Interviewer: The target is a glycosyltransferase 2-like domain-containing protein from Hoylesella oralis, possibly just one domain of it: MENELGTKVSVIIPVYNSEDTIGQCIESVATQTFGDIEIIVVDDGSNDRSSAVCDKMSEGDKRIIVVHQPNLGRSKARENGVKMARGEWITFVDSDDTLPPIYVRISKLIARIGR

The starting binder is a nanobody, numbered sequentially rather than by an antibody scheme: QVQLVESGGGLVQAGDSLRLSCAASGRTISRYIMGWFRQALGKEREFVAVIIGAEDITYYTDSVKGRFTISRDNAKNTVYLQMNSLKPEDTAVYYCARMESFDTGTLTPRGGNVYWGQGTQVTVSS

Computed backbone of the complex, before any changes:
């Protein structure tokens, strides 16, 4: 049964005024070779096109949810992302980074060991 | 395809309680933003309550805070709205919604897809 118990990794992406990079960032997460993920985008009150890009991406992939919040700072956005996460493992991805295709697969192994 | 079916509406007296249910089929609701909206006769559909994420983070429109409680049972794939101390101004068709995006500052679905149920009528007489 596909439910929260089957989700392995929650990828949390806090976003603030990253219109030029956030699309590539989310795409790199969505195309990871390890696919049992959820993608939680927390838009921290962006005032550029970041919010619209995030919403557009959520239309194309059901693993993506977007929560927009008032601008409360990066720490609060990360905290809210963690509260939403259902995965056994959590990882954070900066909105200006892109991930190599196997990052989540490798990161999951390291996070499990290093707890 | 997800389908949302609301139930539990009816005619009640002011001060009464009702519990609305929204049964989802197809996909589990645990990964999604789930909410309740309502539409009174002659008015626009307005936000009532939302429940987000694993820790069931909730937000409510001001007029229902302290009286209404949104909750969900992931095992039954069902969202609830417990409505206490009902008032005539709560009279409306209540709609369950699954959302891909939500703005917690403005209390609106901001973008992405919104999937609506068919609605259930709640009528509160004085």
């Amino acid at each position: 049964m596909e439910n929260e118990l089957g989700t392995k990794v929650s990828v949390i992406i806090p976003v603030y005024n990253s219109e030029d990079t956030i699309g590539q960032c989310i795409e790199s997460v969505a195309t990871q070779t390890f696919g049992d993920i959820e993608i939680i985008v927390v838009d921290d009150g962006s005032n550029d096109r970041s919010s619209a890009v995030c919403d557009k991406m959520s239309e194309g992939d059901k693993r993506i949810i977007v929560v927009h919040q008032p601008n409360l700072g990066r720490s609060k956005a990360r905290e809210n992302g963690v509260k939403m996460a259902r995965g056994e493992w959590i990882t954070f991805v900066d909105s200006d980074d892109t991930l190599p295709p196997i990052y989540v697969r490798i990161s999951k192994l390291i996070a499990r060991i290093g707890r | 395809q997800v389908q949302l079916v609301e139930s539990g509406g009816g005619l009640v007296q002011a001060g009464d309680s009702l519990r609305l249910s929204c049964a989802a089929s197809g996909r589990t609701i645990s990964r999604y933003i789930m909410g309740w909206f309502r539409q009174a006769l002659g008015k626009e559909r307005e936000f009532v309550a939302v429940i987000i994420g694993a820790e069931d983070i909730t937000y409510y429109t001001d007029s229902v805070k302290g009286r209404f409680t949104i909750s969900r049972d992931n095992a039954k794939n069902t969202v609830y709205l417990q409505m206490n101390s009902l008032k005539p101004e709560d009279t409306a068709v209540y709609y369950c919604a699954r959302m891909e995006s939500f703005d917690t500052g403005t209390l609106t679905p901001r973008g992405g897809n919104v999937y609506w149920g068919q609605g259930t009528q709640v009528t509160v007489s004085s």

How does it sit?

Designer: Every structure and outcome here is computed, and none is measured. In CDR3, binder Glu100, Phe102 and Thr104 make backbone hydrogen bonds along the target strand carrying Val66 and His68. CDR2 lies against target Lys83 and Met84, while CDR1 reaches target Lys62 and Arg86. Each variant is compared with the baseline, the best design so far.

Interviewer: Say we put Gly53Tyr into the binder's CDR2. Gain, loss, or no real change?

Designer: A large predicted loss. Gly53 only grazes target Lys83 and Met84, and with tyrosine no reliable complex emerges. There is probably no room for a ring.

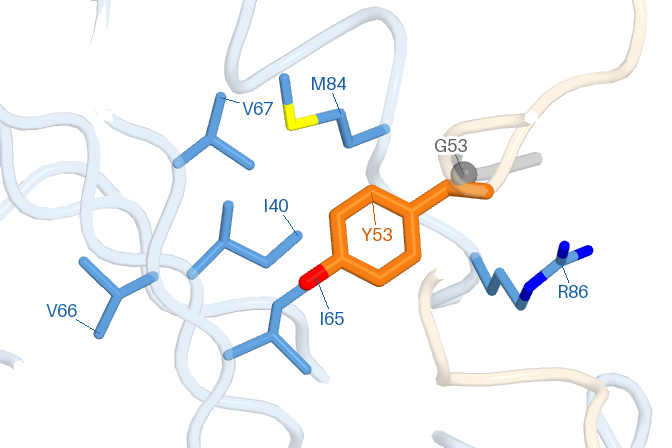
Gly53Tyr overlaid on the earlier pose near target Met84 and Arg86, with the old side chain gray, the new one orange and target residues blue. Only one of the repeated predictions is pictured each time, with dashes for its possible hydrogen bonds; the description keeps to bonds found in a majority of the models.

Interviewer: Should Ile57Lys, also in CDR2, go into affinity maturation?

Designer: No, it is predicted to undermine binding badly. Ile57 rests on target Lys83 and Met84, whereas the lysine variant finds no convincing placement. It may trade hydrophobic packing for repulsion from Lys83.

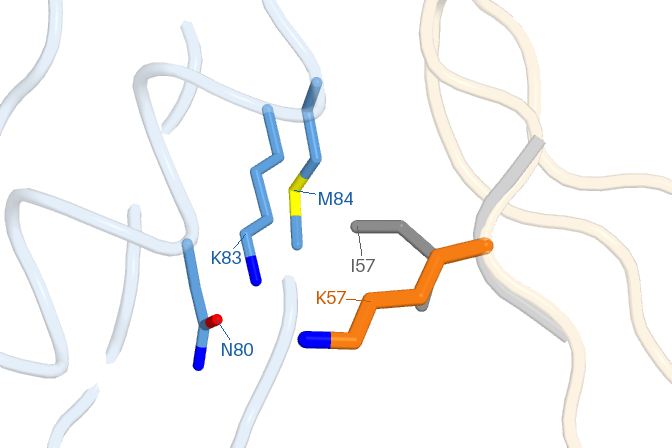
Ile57Lys overlaid on the earlier pose near target Asn80, Lys83 and Met84.

Interviewer: What do Ser30Thr and Ile33Pro in CDR1 do to the complex?

Designer: They weaken it greatly in the prediction. Ser30's backbone bonds to target Arg86, and Ile33 brushes Val66 and Val67; after mutation the docking is uncertain. Proline could distort the backbone, but neither mutation is isolated.

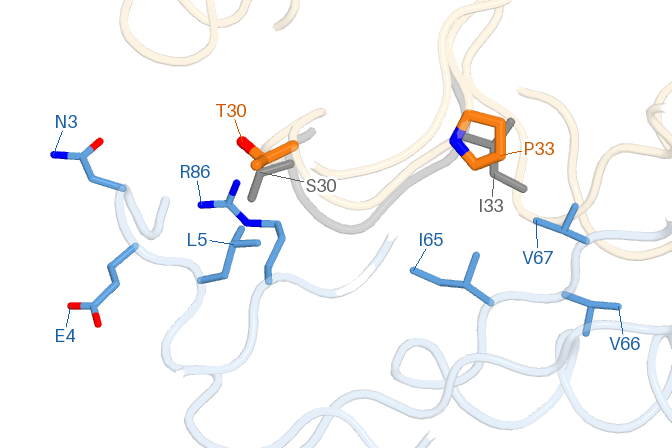
Ser30Thr and Ile33Pro with target Ile65, Val66, Val67 and Arg86.

Interviewer: Should Ala54Gly with Thr104Ile be avoided?

Designer: No, the pair boosts predicted binding and becomes the baseline. Gly54 keeps the backbone bond to target Met84 but gives up alanine's contact with Arg86. Ile104 keeps the backbone pairing with target His68, loses threonine's additional bond there, and packs against Val67 and Gln69. Binder Ile33 also meets target Ile65. The added nonpolar contact plausibly helps, though the credit belongs to the pair.

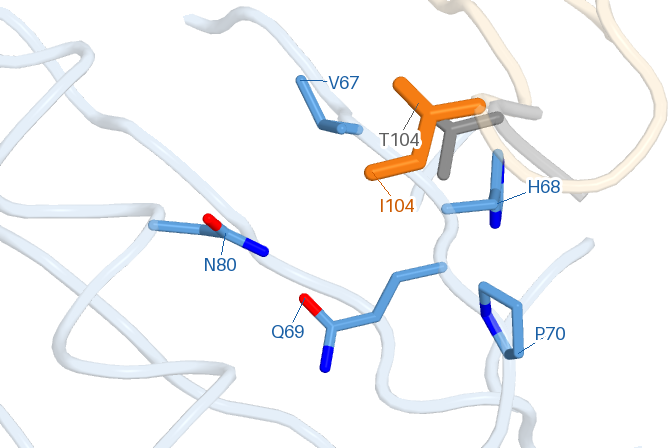
Thr104Ile with target Val67, His68 and Gln69.

Interviewer: Say we add Glu100Arg in CDR3. Gain, loss, or no real change?

Designer: A predicted gain, and it joins the baseline. Glutamate lies against target Ser58. Arginine hydrogen-bonds to the backbone of Ser58 and Glu59, leans on Lys62 and retains the Val66 pairing. Binder Arg110 also gains a salt bridge to target Asp55. A long, positive donor seems suited to the exposed carbonyls at this acidic helix end.

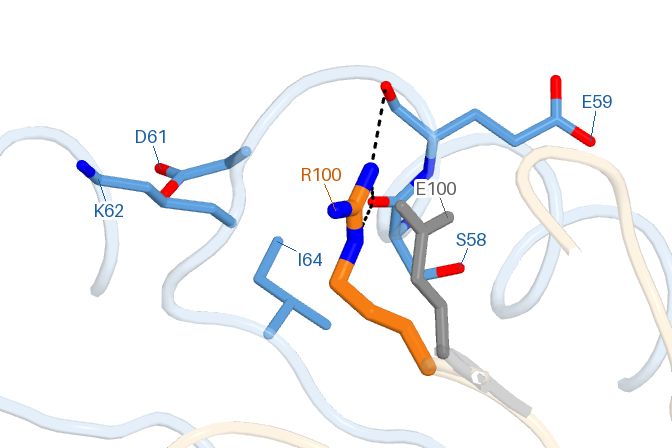
Glu100Arg with target Ser58, Glu59 and Lys62.

Interviewer: Should Ser101Asn with Phe102Leu go forward?

Designer: No, they are expected to reduce binding. Asn101 keeps serine's bonds to target Asp55 and His68 and adds contacts with Ser58 and Val66. Leu102 preserves the backbone bonds to Val66 and His68, and binder Arg100 and Arg110 gain contacts too. The contacts don't explain this loss.

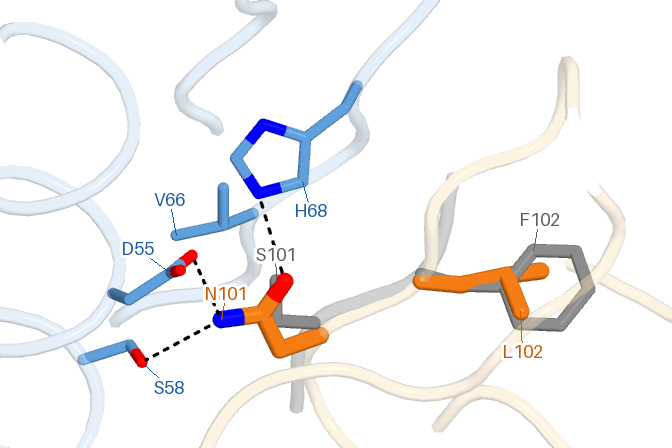
Ser101Asn and Phe102Leu with target Asp55, Ser58, Val66 and His68.

Interviewer: What do Ile33Val and Arg100Ala do to the complex?

Designer: They sharply weaken predicted binding. Position 33 touches the target strand only lightly with either residue. Ala100 keeps the backbone bond to target Val66 but loses arginine's reach to Ser58, Glu59 and Lys62. That is the likelier cause, although valine may contribute.

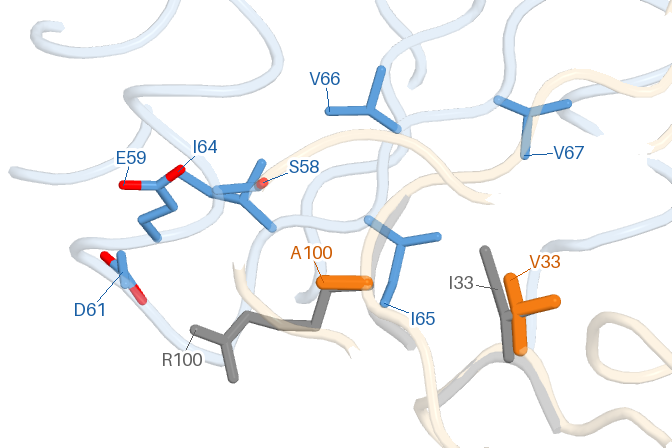
Arg100Ala and Ile33Val with target Ser58, Glu59, Ile65 and Val66.

Interviewer: Should Ser30Glu be avoided?

Designer: Not necessarily; it is predicted to be neutral, so the baseline stays. A backbone bond to target Arg86 gives way to packing and a salt bridge with the same residue. The new attraction may merely offset the lost bond and the cost of shedding water.

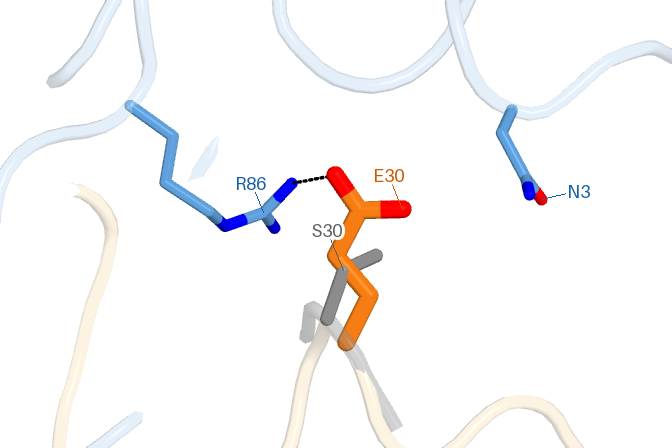
Ser30Glu with target Asn3 and Arg86.

Interviewer: Say we introduce Asp103Ser and Asn113Tyr in CDR3. Gain, loss, or no real change?

Designer: A large computed loss. Ser103 hardly reaches target His68, where aspartate packs, and Tyr113 loses asparagine's bond to the target Glu59 backbone. CDR1 picks up contacts near the target's N-terminus, but binder Glu55 lets go of target Lys83's backbone, and Ile104 leaves target Val67. The whole binder may be shifting.

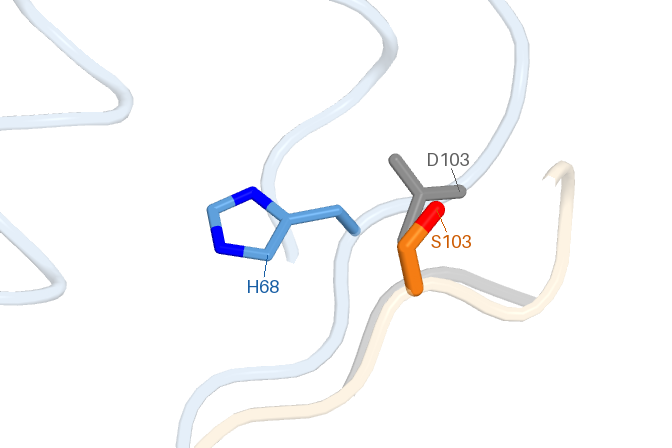
Asp103Ser with target His68.

Interviewer: Should Ser101Tyr go into affinity maturation?

Designer: No, predicted binding suffers severely. Serine bridges target Asp55 and His68, while tyrosine yields no dependable pose. The space between helix and strand probably suits only a small side chain.

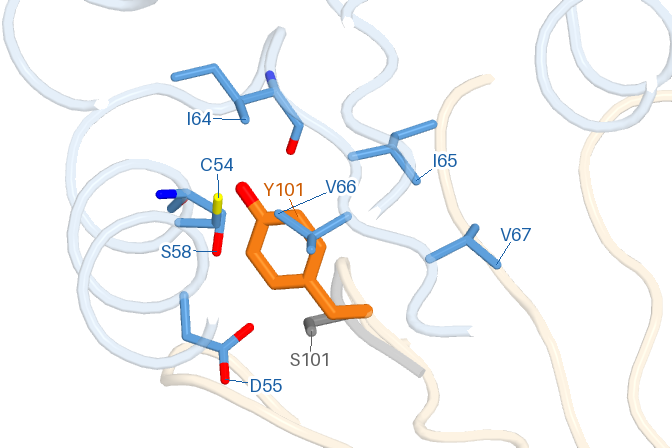
Ser101Tyr overlaid on the earlier pose near target Asp55, Ser58 and Val66.

Interviewer: What do Tyr59Phe and Asp103Glu do to the complex?

Designer: They weaken it in the model. Binder position 59 has no lasting target contact either way, and Glu103 rests on target His68 as aspartate does. Binder Arg110 even gains a bond to His68, so the contacts leave the decline unexplained.

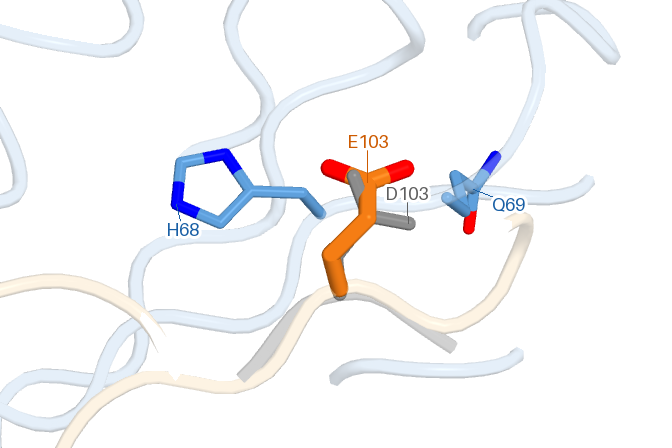
Asp103Glu with target His68 and Gln69.

Interviewer: Should Arg110Ile in CDR3 be avoided?

Designer: Yes, predicted binding drops. Isoleucine still touches target Asp55 and His68, but arginine's salt bridge to Asp55 is gone. A hydrocarbon side chain appears to be a poor partner for that carboxylate.

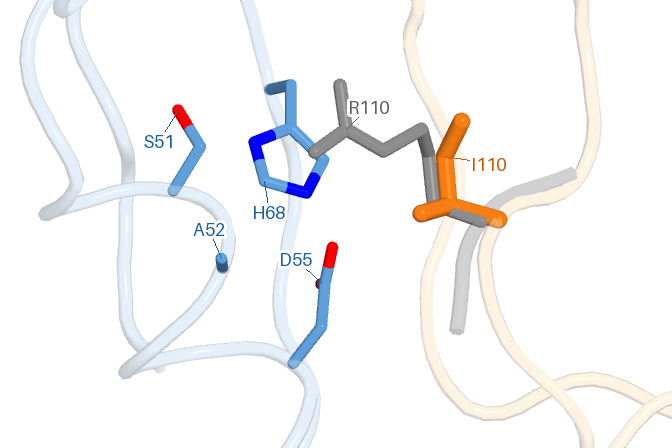
Arg110Ile with target Asp55 and His68.

Interviewer: Say we try Arg100Pro with Phe102Leu. Gain, loss, or no real change?

Designer: A heavy predicted loss. Both positions keep their backbone bonds to the target strand, but proline only rests on Ser58, without arginine's bonds to the helix end. Binder Glu55 also loses its bond to target Lys83, and new contacts from binder Tyr32 and Arg110 don't compensate. Losing Arg100 is a likely cause, though Leu102 is present in both this and an earlier weaker variant.

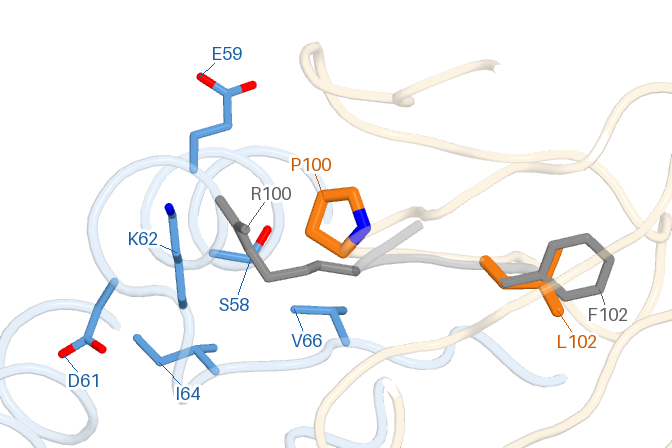
Arg100Pro and Phe102Leu with target Ser58, Glu59, Lys62 and Val66.

Interviewer: Should Gly105Trp and Gly111His, both in CDR3, go forward?

Designer: No, they are expected to hurt binding greatly. Both glycines only skim the target. Trp105 now packs against target Pro70, and His111 just brushes Glu59, but binder Gly112 loses its backbone bond to Glu59. The loop may need one or both glycines to hold its shape.

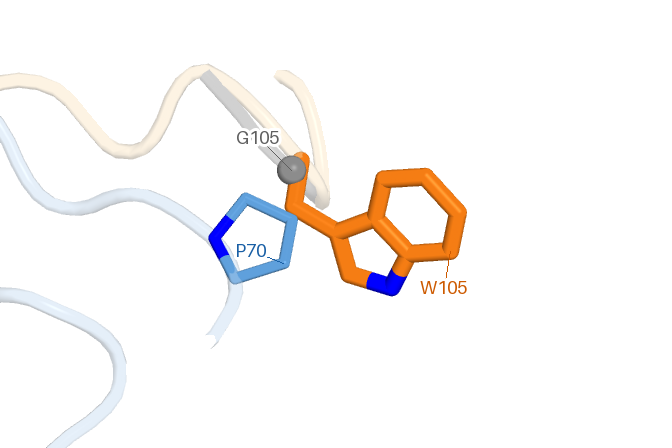
Gly105Trp with target Pro70.

Interviewer: What do Gly54Ile and Asp103Leu do to the complex?

Designer: They weaken it drastically in the prediction. Gly54 bonds to target Met84's backbone and Asp103 lies on His68, but the variant has no trustworthy docking. A branched side chain could crowd the close approach at 54, though leucine may share the blame.

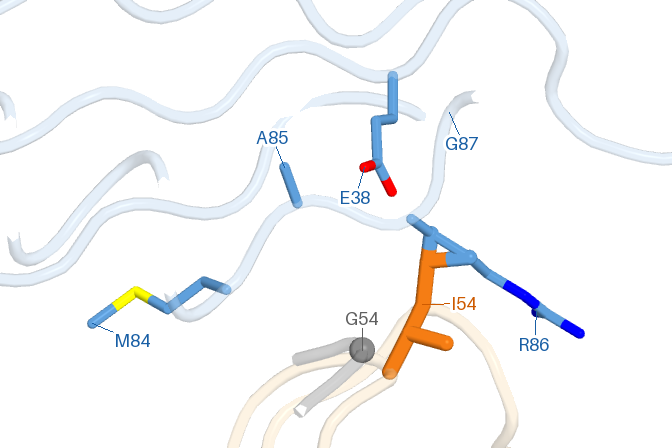
Gly54Ile with target Met84, Ala85 and Arg86.

Interviewer: Should Ile104Phe be avoided?

Designer: Yes, modelled binding falls. Phenylalanine keeps the backbone bond to target His68 and the packing on Val67, but loses Gln69. A flat ring seems to fit less well than branched isoleucine.

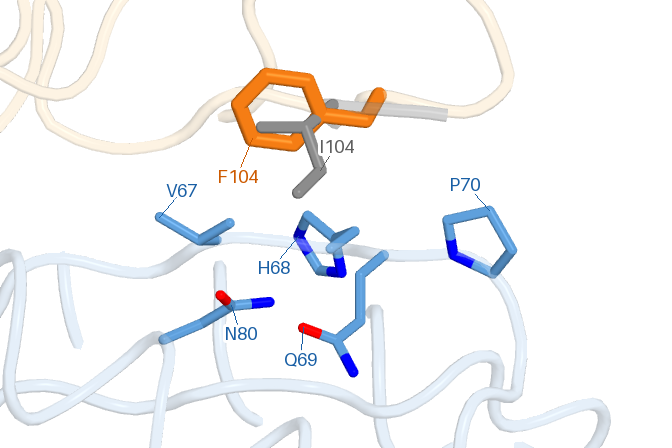
Ile104Phe with target Val67, His68 and Gln69.

Interviewer: Say we make Gly53Ser and Asp103Asn. Gain, loss, or no real change?

Designer: No real predicted change, and the baseline stays. Where glycine makes only glancing contact, Ser53 bonds to target Met84's backbone and touches Arg86. Asn103 packs on target His68 like aspartate, and binder Thr28 meets target Glu4. Position 53 apparently tolerates a small side chain, and the charge at 103 may be dispensable, unless the two effects cancel.

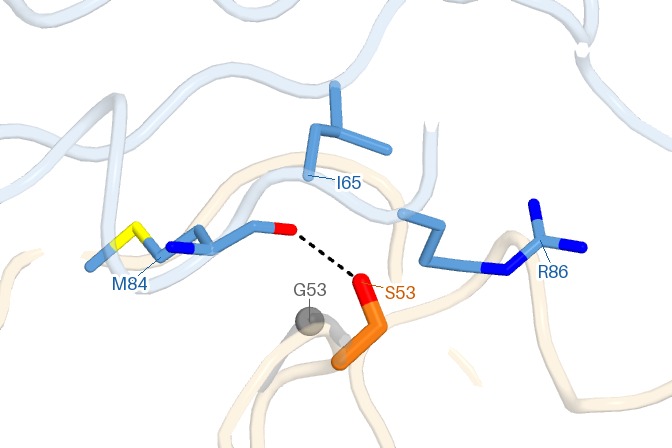
Gly53Ser with target Ile65, Met84 and Arg86.

Interviewer: Should Arg31Leu in CDR1 with Ile104Tyr go into affinity maturation?

Designer: No, the pair lowers predicted binding. Leu31 removes a possible repulsion from target Arg86, but also a salt bridge to Glu2. Tyr104, like phenylalanine, keeps target Val67 and His68 while losing Gln69. Binder Arg110 gains a bond to His68, and binder Glu55 loses its bond to target Lys83. Either mutation could be responsible.

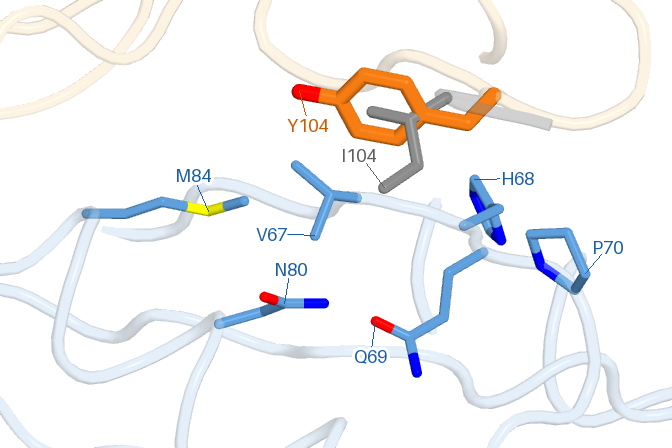
Ile104Tyr with target Val67, His68 and Gln69.

Interviewer: Which design is best overall?

Designer: The one carrying Ala54Gly, Glu100Arg and Thr104Ile, which is predicted to bind far better than the start, with a confidently modelled interface: QVQLVESGGGLVQAGDSLRLSCAASGRTISRYIMGWFRQALGKEREFVAVIIGGEDITYYTDSVKGRFTISRDNAKNTVYLQMNSLKPEDTAVYYCARMRSFDIGTLTPRGGNVYWGQGTQVTVSS

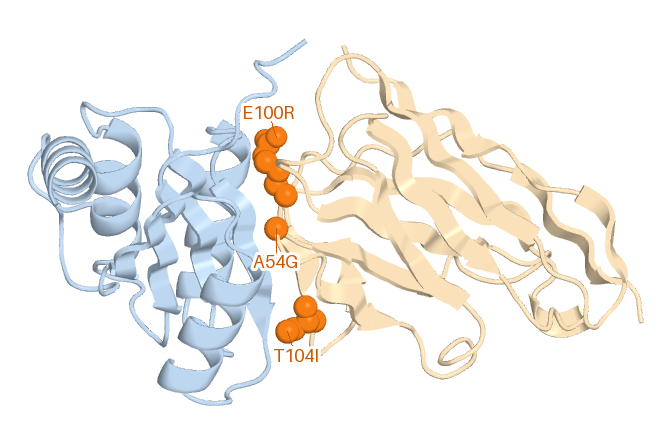
The final complex, with the target pale blue, the binder pale orange and side chains that differ from the start as orange spheres.

Interviewer: What does this target want from a binder?

Designer: The predictions favor CDR3 backbone pairing with target Val66 and His68, supported by well-fitted side chains. On the binder, that means arginine at 100 for the helix end at target Ser58 and Glu59, and arginine at 110 for target Asp55. It also means a small hydrogen-bonding serine at 101, and isoleucine rather than an aromatic at 104, against target Val67 and Gln69.

In CDR2, they favor small residues at 53 and 54 and hydrophobic Ile57, beside target Lys83 and Met84. Phe102, Asn113, the CDR3 glycines and aspartate or asparagine at 103 look worth keeping, though that evidence comes from paired mutations.

They disfavor bulky rings at 53 or 101, lysine at 57, and removing either CDR3 arginine. Extra contacts alone are a poor guide, since several variants gain them with no predicted benefit.